# Single-residue edits to a minibinder against a PTS EIIA type-2 domain-containing protein

The target was a PTS EIIA type-2 domain-containing protein from unclassified Verrucomicrobiota.

Target sequence: MPFIKAIRLGDFPGQAECLEYMLGALAPDMPAETLSDLKEAVYLREDTASTYLEDGLAVPHGRISGLGAEYVVAGISSGGVDWPTEDCRANLVILVAVDRSRVAAYLSILQKIIKWRKSLGGSAAGISPEEMARGLELALN

Starting binder sequence: MEEEKFEFDHEDAFKVVKIALKAGIDLEELHRKFLNKDNQKKIKAAADDPEKLKEVVIEIAAQ

This is the structural model for those sequences.
Amino acid sequence: MPFIKAIRLGDFPGQAECLEYMLGALAPDMPAETLSDLKEAVYLREDTASTYLEDGLAVPHGRISGLGAEYVVAGISSGGVDWPTEDCRANLVILVAVDRSRVAAYLSILQKIIKWRKSLGGSAAGISPEEMARGLELALN
Amino acid sequence: MEEEKFEFDHEDAFKVVKIALKAGIDLEELHRKFLNKDNQKKIKAAADDPEKLKEVVIEIAAQ
């Protein structure tokens, strides 16, 4: 069962600052060395190919060794976060940390995030972090 | 510990899901089909060719 945290995203100069803020939200939940490895993995993954999916949803992610559990940081931005390679803005940025060995768990989490996003209908920019946390907890557990 | 082996990786999974989204394919039903090892092998074999991967995803969805 993934660890879930939901946060409101403020205005950022760009995508990298948003991701740094979201990764920072995990600082109480994992060792500093693990968080450093996760940050590197997330940035490397995004640099390889965009994690923007559709309809204002982006799922930045990183795979690391020895994680023990999956972590989900769900962020909501009413104005959107720039996703530069897609020439798009993301209102829902859901960051996933996953163990290198757990592809099935990742696929399941990804599918459930998308099903949850579709259940919100058109615009998701107006949901609260509390509503998002509850919805994702039900969808992912 | 040996987790049940999956023939494709996290990035292959992301590619497949994005293709399915753009094609309007129901991901819940498709997910069940991805648990099939033969389907996983088809995905892995096509993973580095975007056009072939798209064809494979659509084929699997029609099973």

All structures and changes in binding described here were computed, and none was measured.

## L27->I

In the binder's second helix, L27 rested against target I114. The L27->I mutant was predicted to perform on par with the starting design, which remained the best design so far. I27 contacted target Q111 in place of I114. The two side chains are similar in size and both nonpolar, so one modest contact probably substituted for another.

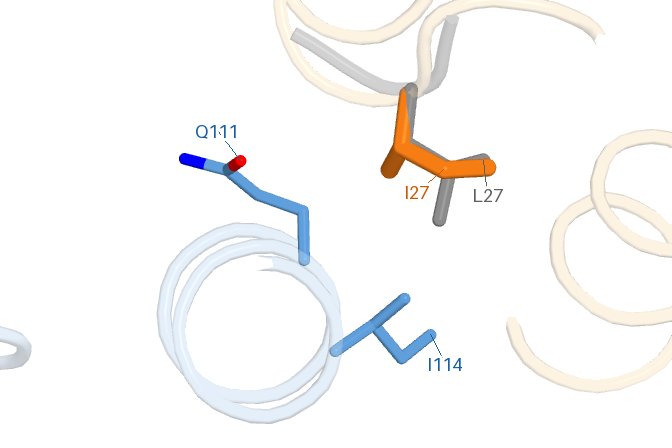
L27->I near target Q111 and I114, with the old side chain in gray, the new one in orange and target residues in blue. Dashes in these pictures mark polar contacts in a single prediction; only those that persist from model to model count as bonds in the text.

## F14->H

F14, in the binder's first helix, lay against target T51, L53 and H61. Predicted binding suffered with F14->H, and the edit was dropped. H14 kept those neighbors and added a hydrogen bond to target Y106. Elsewhere, binder D9 gained packing against target R63, while binder L21 lost target L53. The hydrogen bond apparently did not compensate for a smaller, more polar ring.

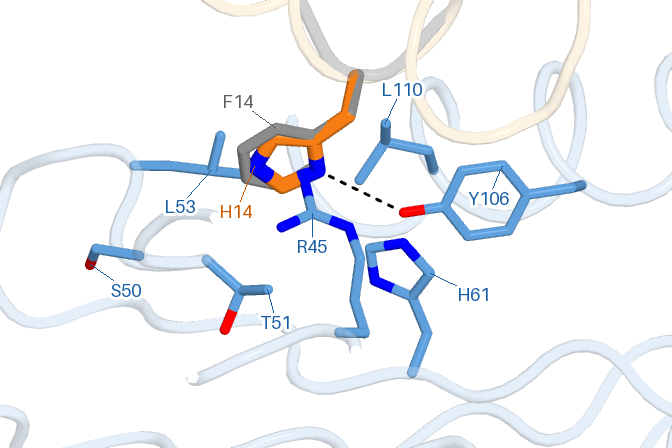
F14->H with target T51, L53, H61 and Y106.

## F14->Y

This edit added a hydroxyl to the binder ring that met target T51, L53 and H61. With F14->Y, the modelled association deteriorated sharply, so phenylalanine stayed. Y14 preserved the packing and formed hydrogen bonds to the target backbone at T51 and Y52. The contacts alone did not explain the loss, although burying the hydroxyl may have cost more than its bonds returned.

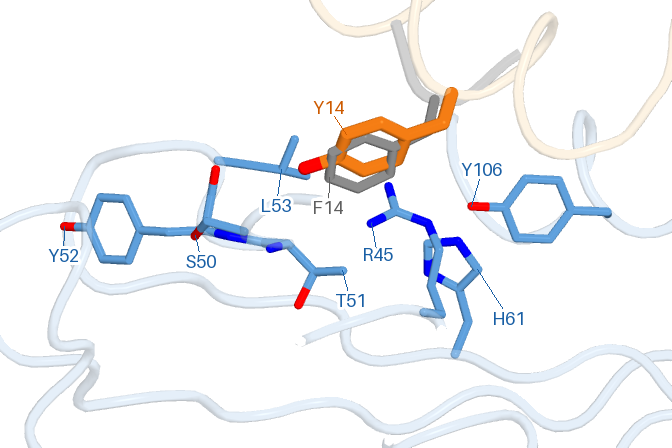
F14->Y with target T51, Y52, L53 and H61.

## F6->T

F6, in the binder's N-terminal loop, covered target V103, A104 and L107. The F6->T mutant was predicted to bind more loosely than the best design so far and was set aside. T6 only grazed V103 and A104 and no longer reached L107. Threonine was probably too short and polar to cover this hydrophobic face of the target helix.

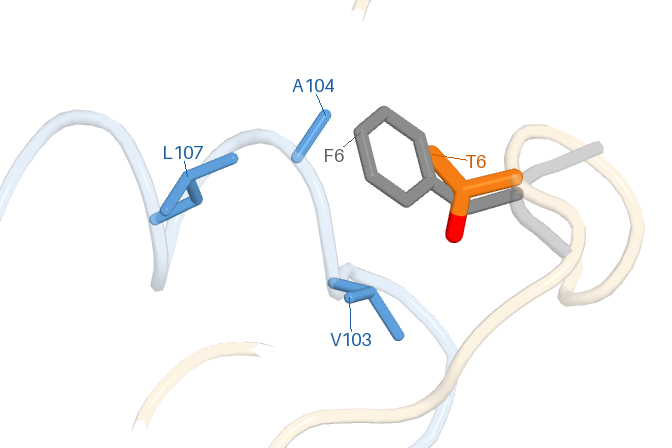
F6->T with target V103, A104 and L107.

## E11->Y

E11, in the binder's first helix, formed a salt bridge with target R45 and a hydrogen bond with target H61. In the model, E11->Y performed about as well as the best design so far and was not adopted. Y11 gave up both polar interactions and lay against target R45, T48 and R63. Aromatic rings can pack well against arginine, which may have offset the lost charge pairing.

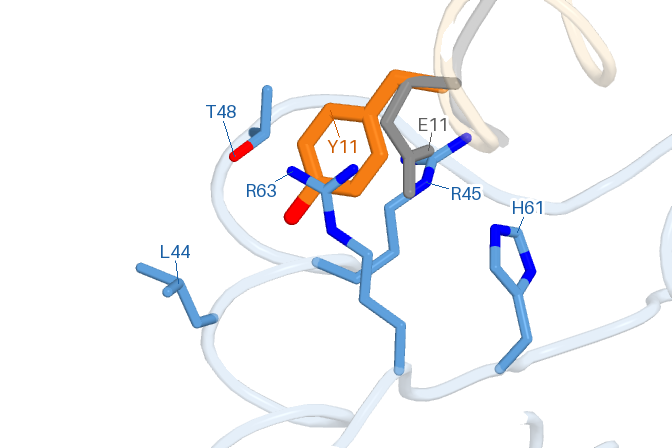
E11->Y with target R45, T48, H61 and R63.

## F8->W

F8, in the binder's N-terminal loop, sat against target V103. Computed binding fell steeply with F8->W, and the edit was discarded. Despite its larger ring system, W8 made only glancing contact with target V103 and L107. The indole may have been unable to settle into the space that suited phenylalanine, or may have disturbed the loop.

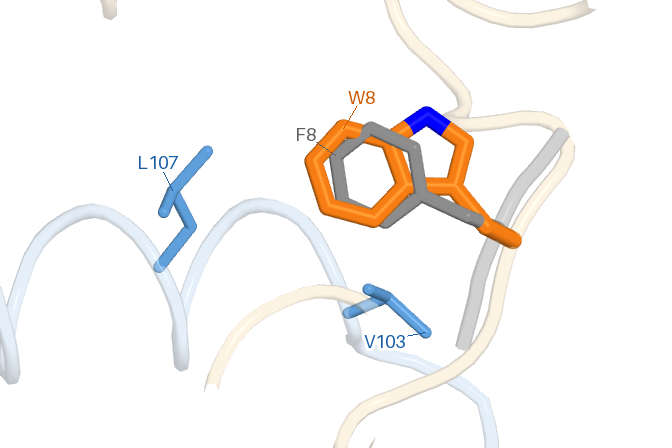
F8->W with target V103 and L107.

## K22->Q

K22, in the binder's first helix, had no persistent contact with the target. With K22->Q, the predicted association held, and lysine was retained. Q22 likewise made no lasting contact, and neighboring binder L21 lost its contact with target L53. Position 22 appeared to lie outside the working interface, where removing a positive charge mattered little.

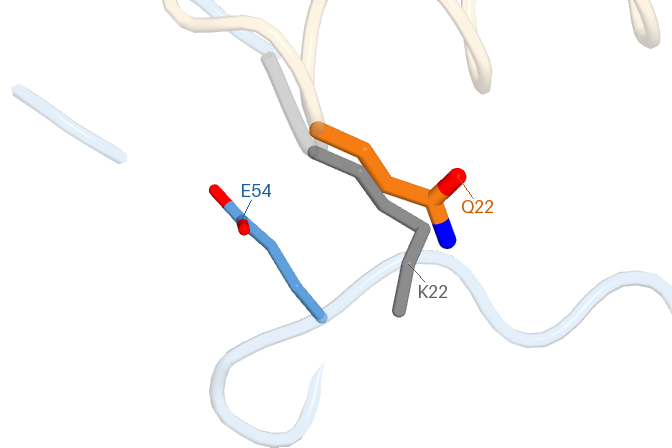
K22->Q with target E54.

## H10->Q

H10, in the binder's first helix, touched target R63, V98, R100, V103 and Y106 and formed a hydrogen bond to the backbone of target D99. The H10->Q mutant was predicted to bind more tightly and became the best design so far, so subsequent mutants carried Q10.

Q10 hydrogen-bonded to the target backbone at both V98 and D99 and still lay against V103 and Y106, although the contacts with R63 and R100 disappeared. A flexible amide can both donate and accept hydrogen bonds, and it probably matched the backbone of this target loop better than the rigid imidazole did.

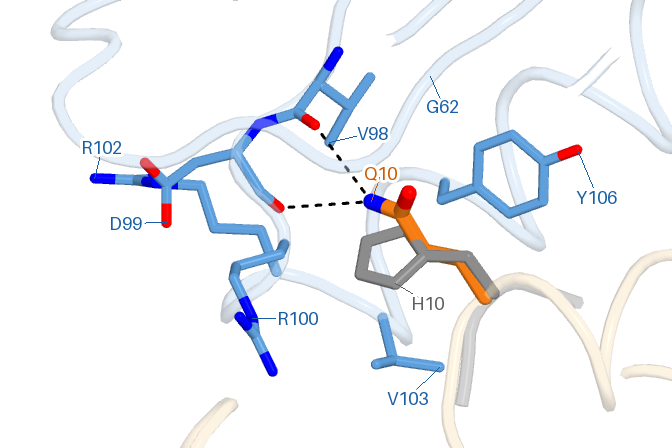
H10->Q with target V98, D99, R100, V103 and Y106.

## K18->I

K18, in the binder's first helix, hydrogen-bonded to the backbone of target Y52 and lay along target L53. The K18->I mutant performed far worse in the model than the best design so far and was rejected. I18 kept the L53 contact but could not form the hydrogen bond. Binder Q10 also traded its backbone bond at target V98 for one at R100, and binder D9 and Q10 both gained packing against target R63. Losing the lysine's anchor on the target loop probably drove the decline and may have shifted the helix.

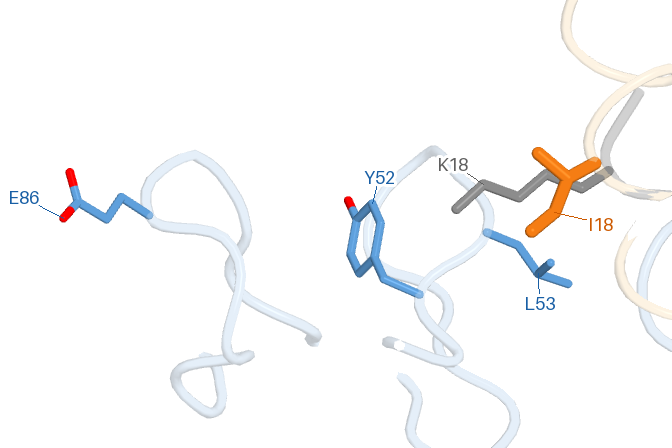
K18->I with target Y52 and L53.

## L27->K

This edit put a positive charge at binder position 27, where leucine contacted target I114. Predicted binding suffered severely with L27->K, so leucine stayed. The mutant could not be placed reliably on the target, leaving its contacts unknown. Since isoleucine had been tolerated, the position seemed to need a nonpolar side chain, and repulsion from nearby target K115 may have added to the penalty.

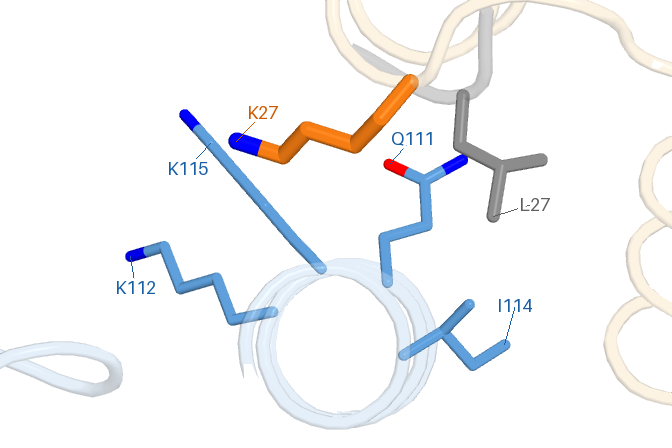
L27->K overlaid on the earlier design's pose, with target Q111, K112, I114 and K115.

## E11->D

This edit shortened binder E11, which in the Q10 background touched target R45 and formed a salt bridge with it. With E11->D, the modelled association was essentially unchanged, and the edit was not kept. D11 formed salt bridges with both target R45 and R63 but no longer packed against R45. Together with the tyrosine mutant, this suggested a permissive position where extra charge pairing added little.

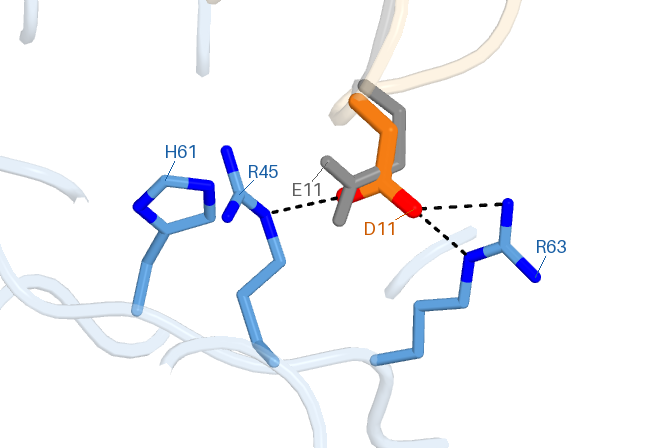
E11->D with target R45, H61 and R63.

## A13->V

A13, in the binder's first helix, sat against target Y106. The A13->V mutant was expected to bind more loosely than the best design so far and was dropped. V13 touched target L107 as well as Y106, so lost contacts did not account for the result. The branched side chain may have crowded a close approach between the helices, and valine also favors helical structure less than alanine does.

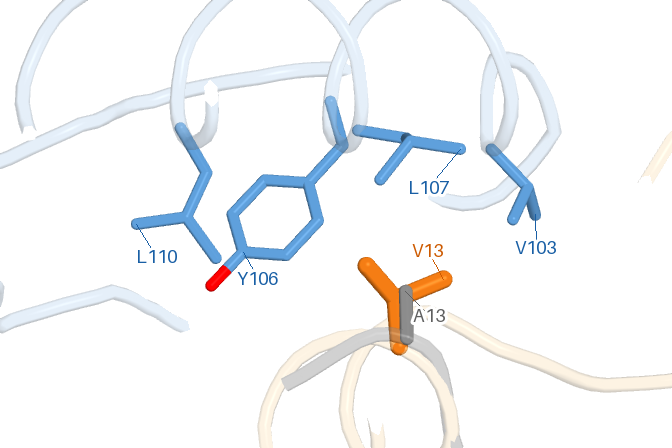
A13->V with target V103, Y106, L107 and L110.

## E3->W

E3, near the binder's N-terminus, only brushed target S101 and R102 in the best design so far. The E3->W mutant was predicted to perform on par with that design and did not replace it. W3 made no sustained contact with the target. The chain end was probably too mobile to hold a large ring in place, and glutamate had offered little to lose.

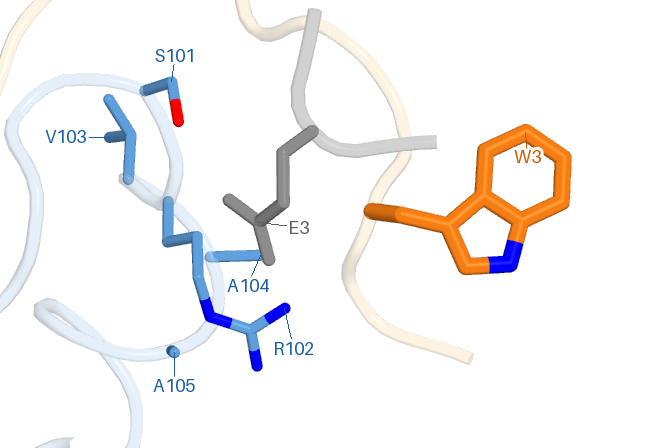
E3->W with target S101 and R102.

## F14->L

This edit replaced the binder's aromatic ring against target T51, L53 and H61 with an aliphatic side chain. Computed binding declined with F14->L, and the edit was set aside. L14 reached only T51. Binder V17 lost target L110, binder K18 moved its backbone hydrogen bond from target Y52 to S50, and binder Q10 gained contact with target R100. Hydrophobicity alone seemed insufficient, as the size and flat shape of phenylalanine probably helped seat the surrounding helix.

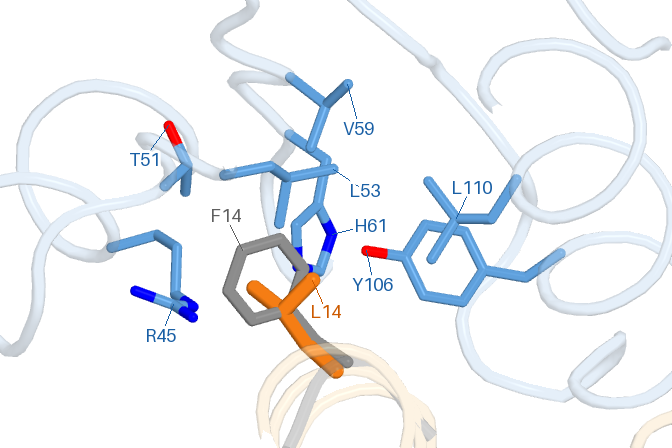
F14->L with target T51, L53, H61 and L110.

## E3->D

This edit kept the charge of binder E3 but shortened the side chain that skimmed target S101 and R102. With E3->D, the predicted association stayed about level, so glutamate remained. D3 lay against target R102 and formed a salt bridge with it, while binder D9 lost its salt bridge with target R63. The changes may have canceled, or these charge pairs may simply have contributed little.

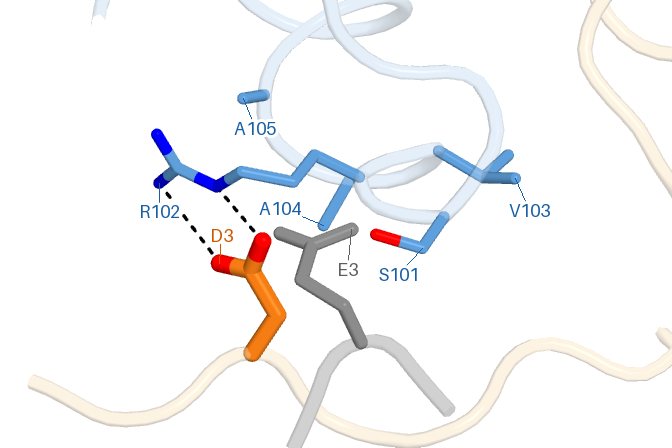
E3->D with target S101 and R102.

## F14->Q

This edit placed a flexible amide where binder F14 met target T51, L53 and H61. The F14->Q mutant was predicted to bind far more loosely than the best design so far and was discarded. No dependable bound arrangement emerged, so its contacts could not be assigned. Along with the histidine, tyrosine and leucine mutants, it suggested that the site needed both the shape and the nonpolar character of phenylalanine.

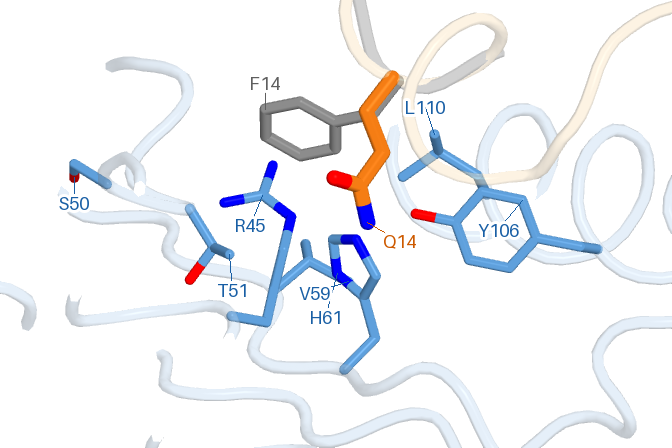
F14->Q overlaid on the earlier design's pose, with target T51, V59, H61 and Y106.

## E3->L

This edit put an aliphatic side chain at binder position 3, where glutamate lightly touched target S101 and R102. In the model, E3->L matched the best design so far and was not carried forward. L3 rested against target R102. Acidic, aromatic and aliphatic residues had all given similar results here, which suggested that the position bore little of the interface.

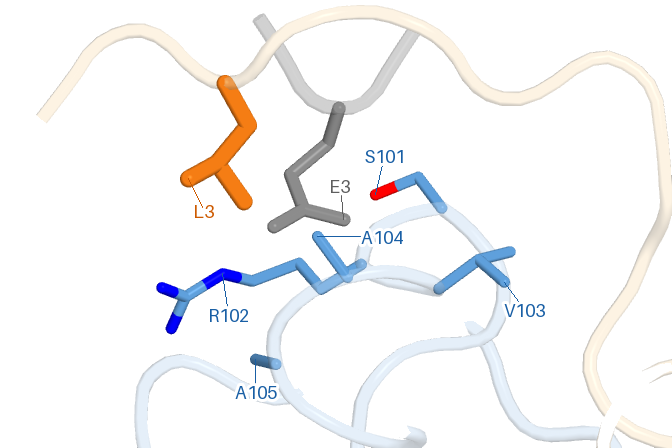
E3->L with target S101 and R102.

## V17->Q

V17, in the binder's first helix, contacted target L110. Predicted binding dropped sharply with V17->Q, and valine was kept. Q17 reached target L107 as well as L110. Binder Q10 lost its backbone hydrogen bond to target V98 and merely packed against it, binder D9 and Q10 gained packing against target R63, and binder L21 lost target L53. An amide without a polar partner between leucines was probably costly to bury, and its extra length may have displaced the helix.

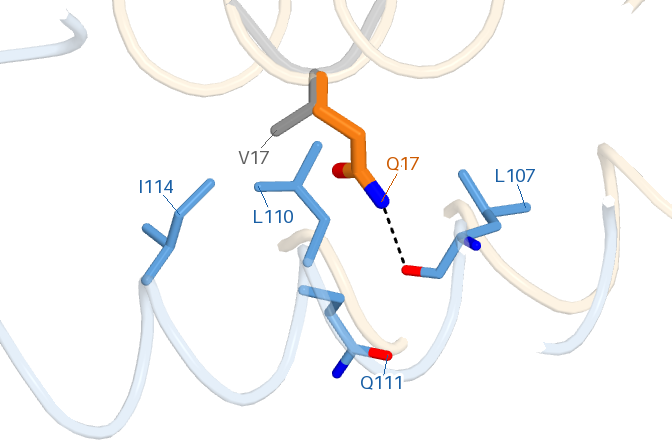
V17->Q with target L107 and L110.

## H31->I

H31, in the binder's second helix, lay against target L107 and S108. With H31->I, the modelled association improved, and the mutant became the best design so far. I31 kept the L107 contact and touched target Q111 in place of S108. Binder E3 also gained a salt bridge with target R102, although the earlier edits at position 3 argued against a large role for it. More likely, isoleucine was a better nonpolar partner for L107 than histidine had been.

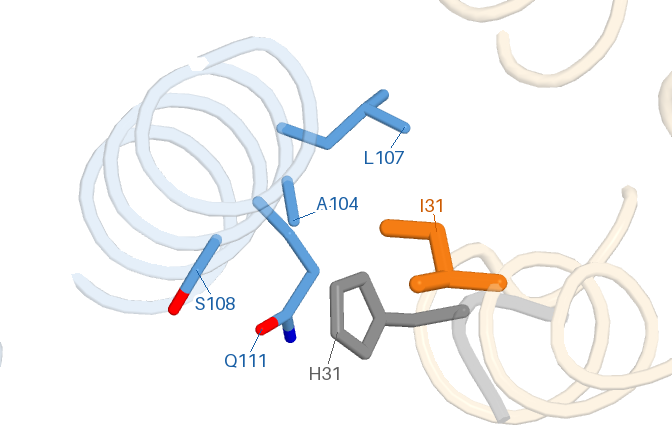
H31->I with target L107, S108 and Q111.

## Final design

The best design overall carried H10->Q/H31->I. It was predicted to bind far better than the starting design, and its interface was modelled with confidence.

Final binder sequence: MEEEKFEFDQEDAFKVVKIALKAGIDLEELIRKFLNKDNQKKIKAAADDPEKLKEVVIEIAAQ

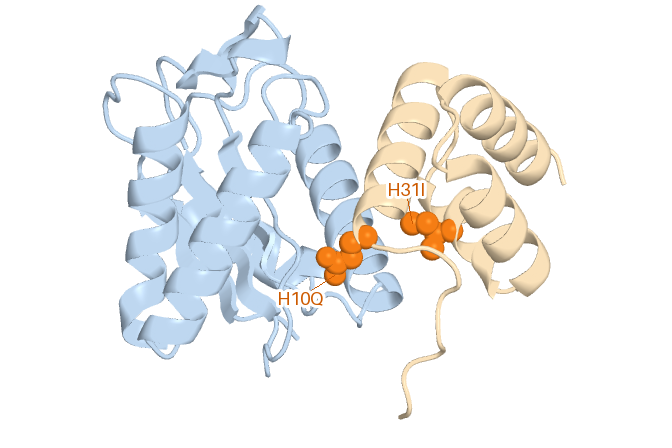
The whole final complex, with the target in pale blue, the binder in pale orange and the side chains changed by H10->Q/H31->I as orange spheres.

## What the target wanted from a binder

The predictions favored close-fitting nonpolar coverage of the target helix bearing V103, A104, Y106, L107, L110 and I114. On the binder, this meant phenylalanine at 6 and 8, a small alanine at 13, valine at 17, leucine or isoleucine at 27, and isoleucine at 31. Binder F14, against target T51, L53 and H61, tolerated none of the replacements tried. Binder L21 and F34 added hydrophobic contacts, and D9 and E28 paired with target R63 and K115, but these positions were not tested.

The favored polar interactions were with the backbone of target loops: binder Q10 with V98 and D99, and binder K18 with Y52. Binder positions 3, 11 and 22 accepted the changes tried, and new salt bridges from 3 or 11 brought no predicted gain in binding. The predictions disfavored polar or charged replacements at binder positions 6, 14, 17 and 27, extra bulk at 8 and 13, and loss of the hydrogen bond from 18. Additional contacts did not rescue a side chain whose size or polarity appeared ill suited to its site.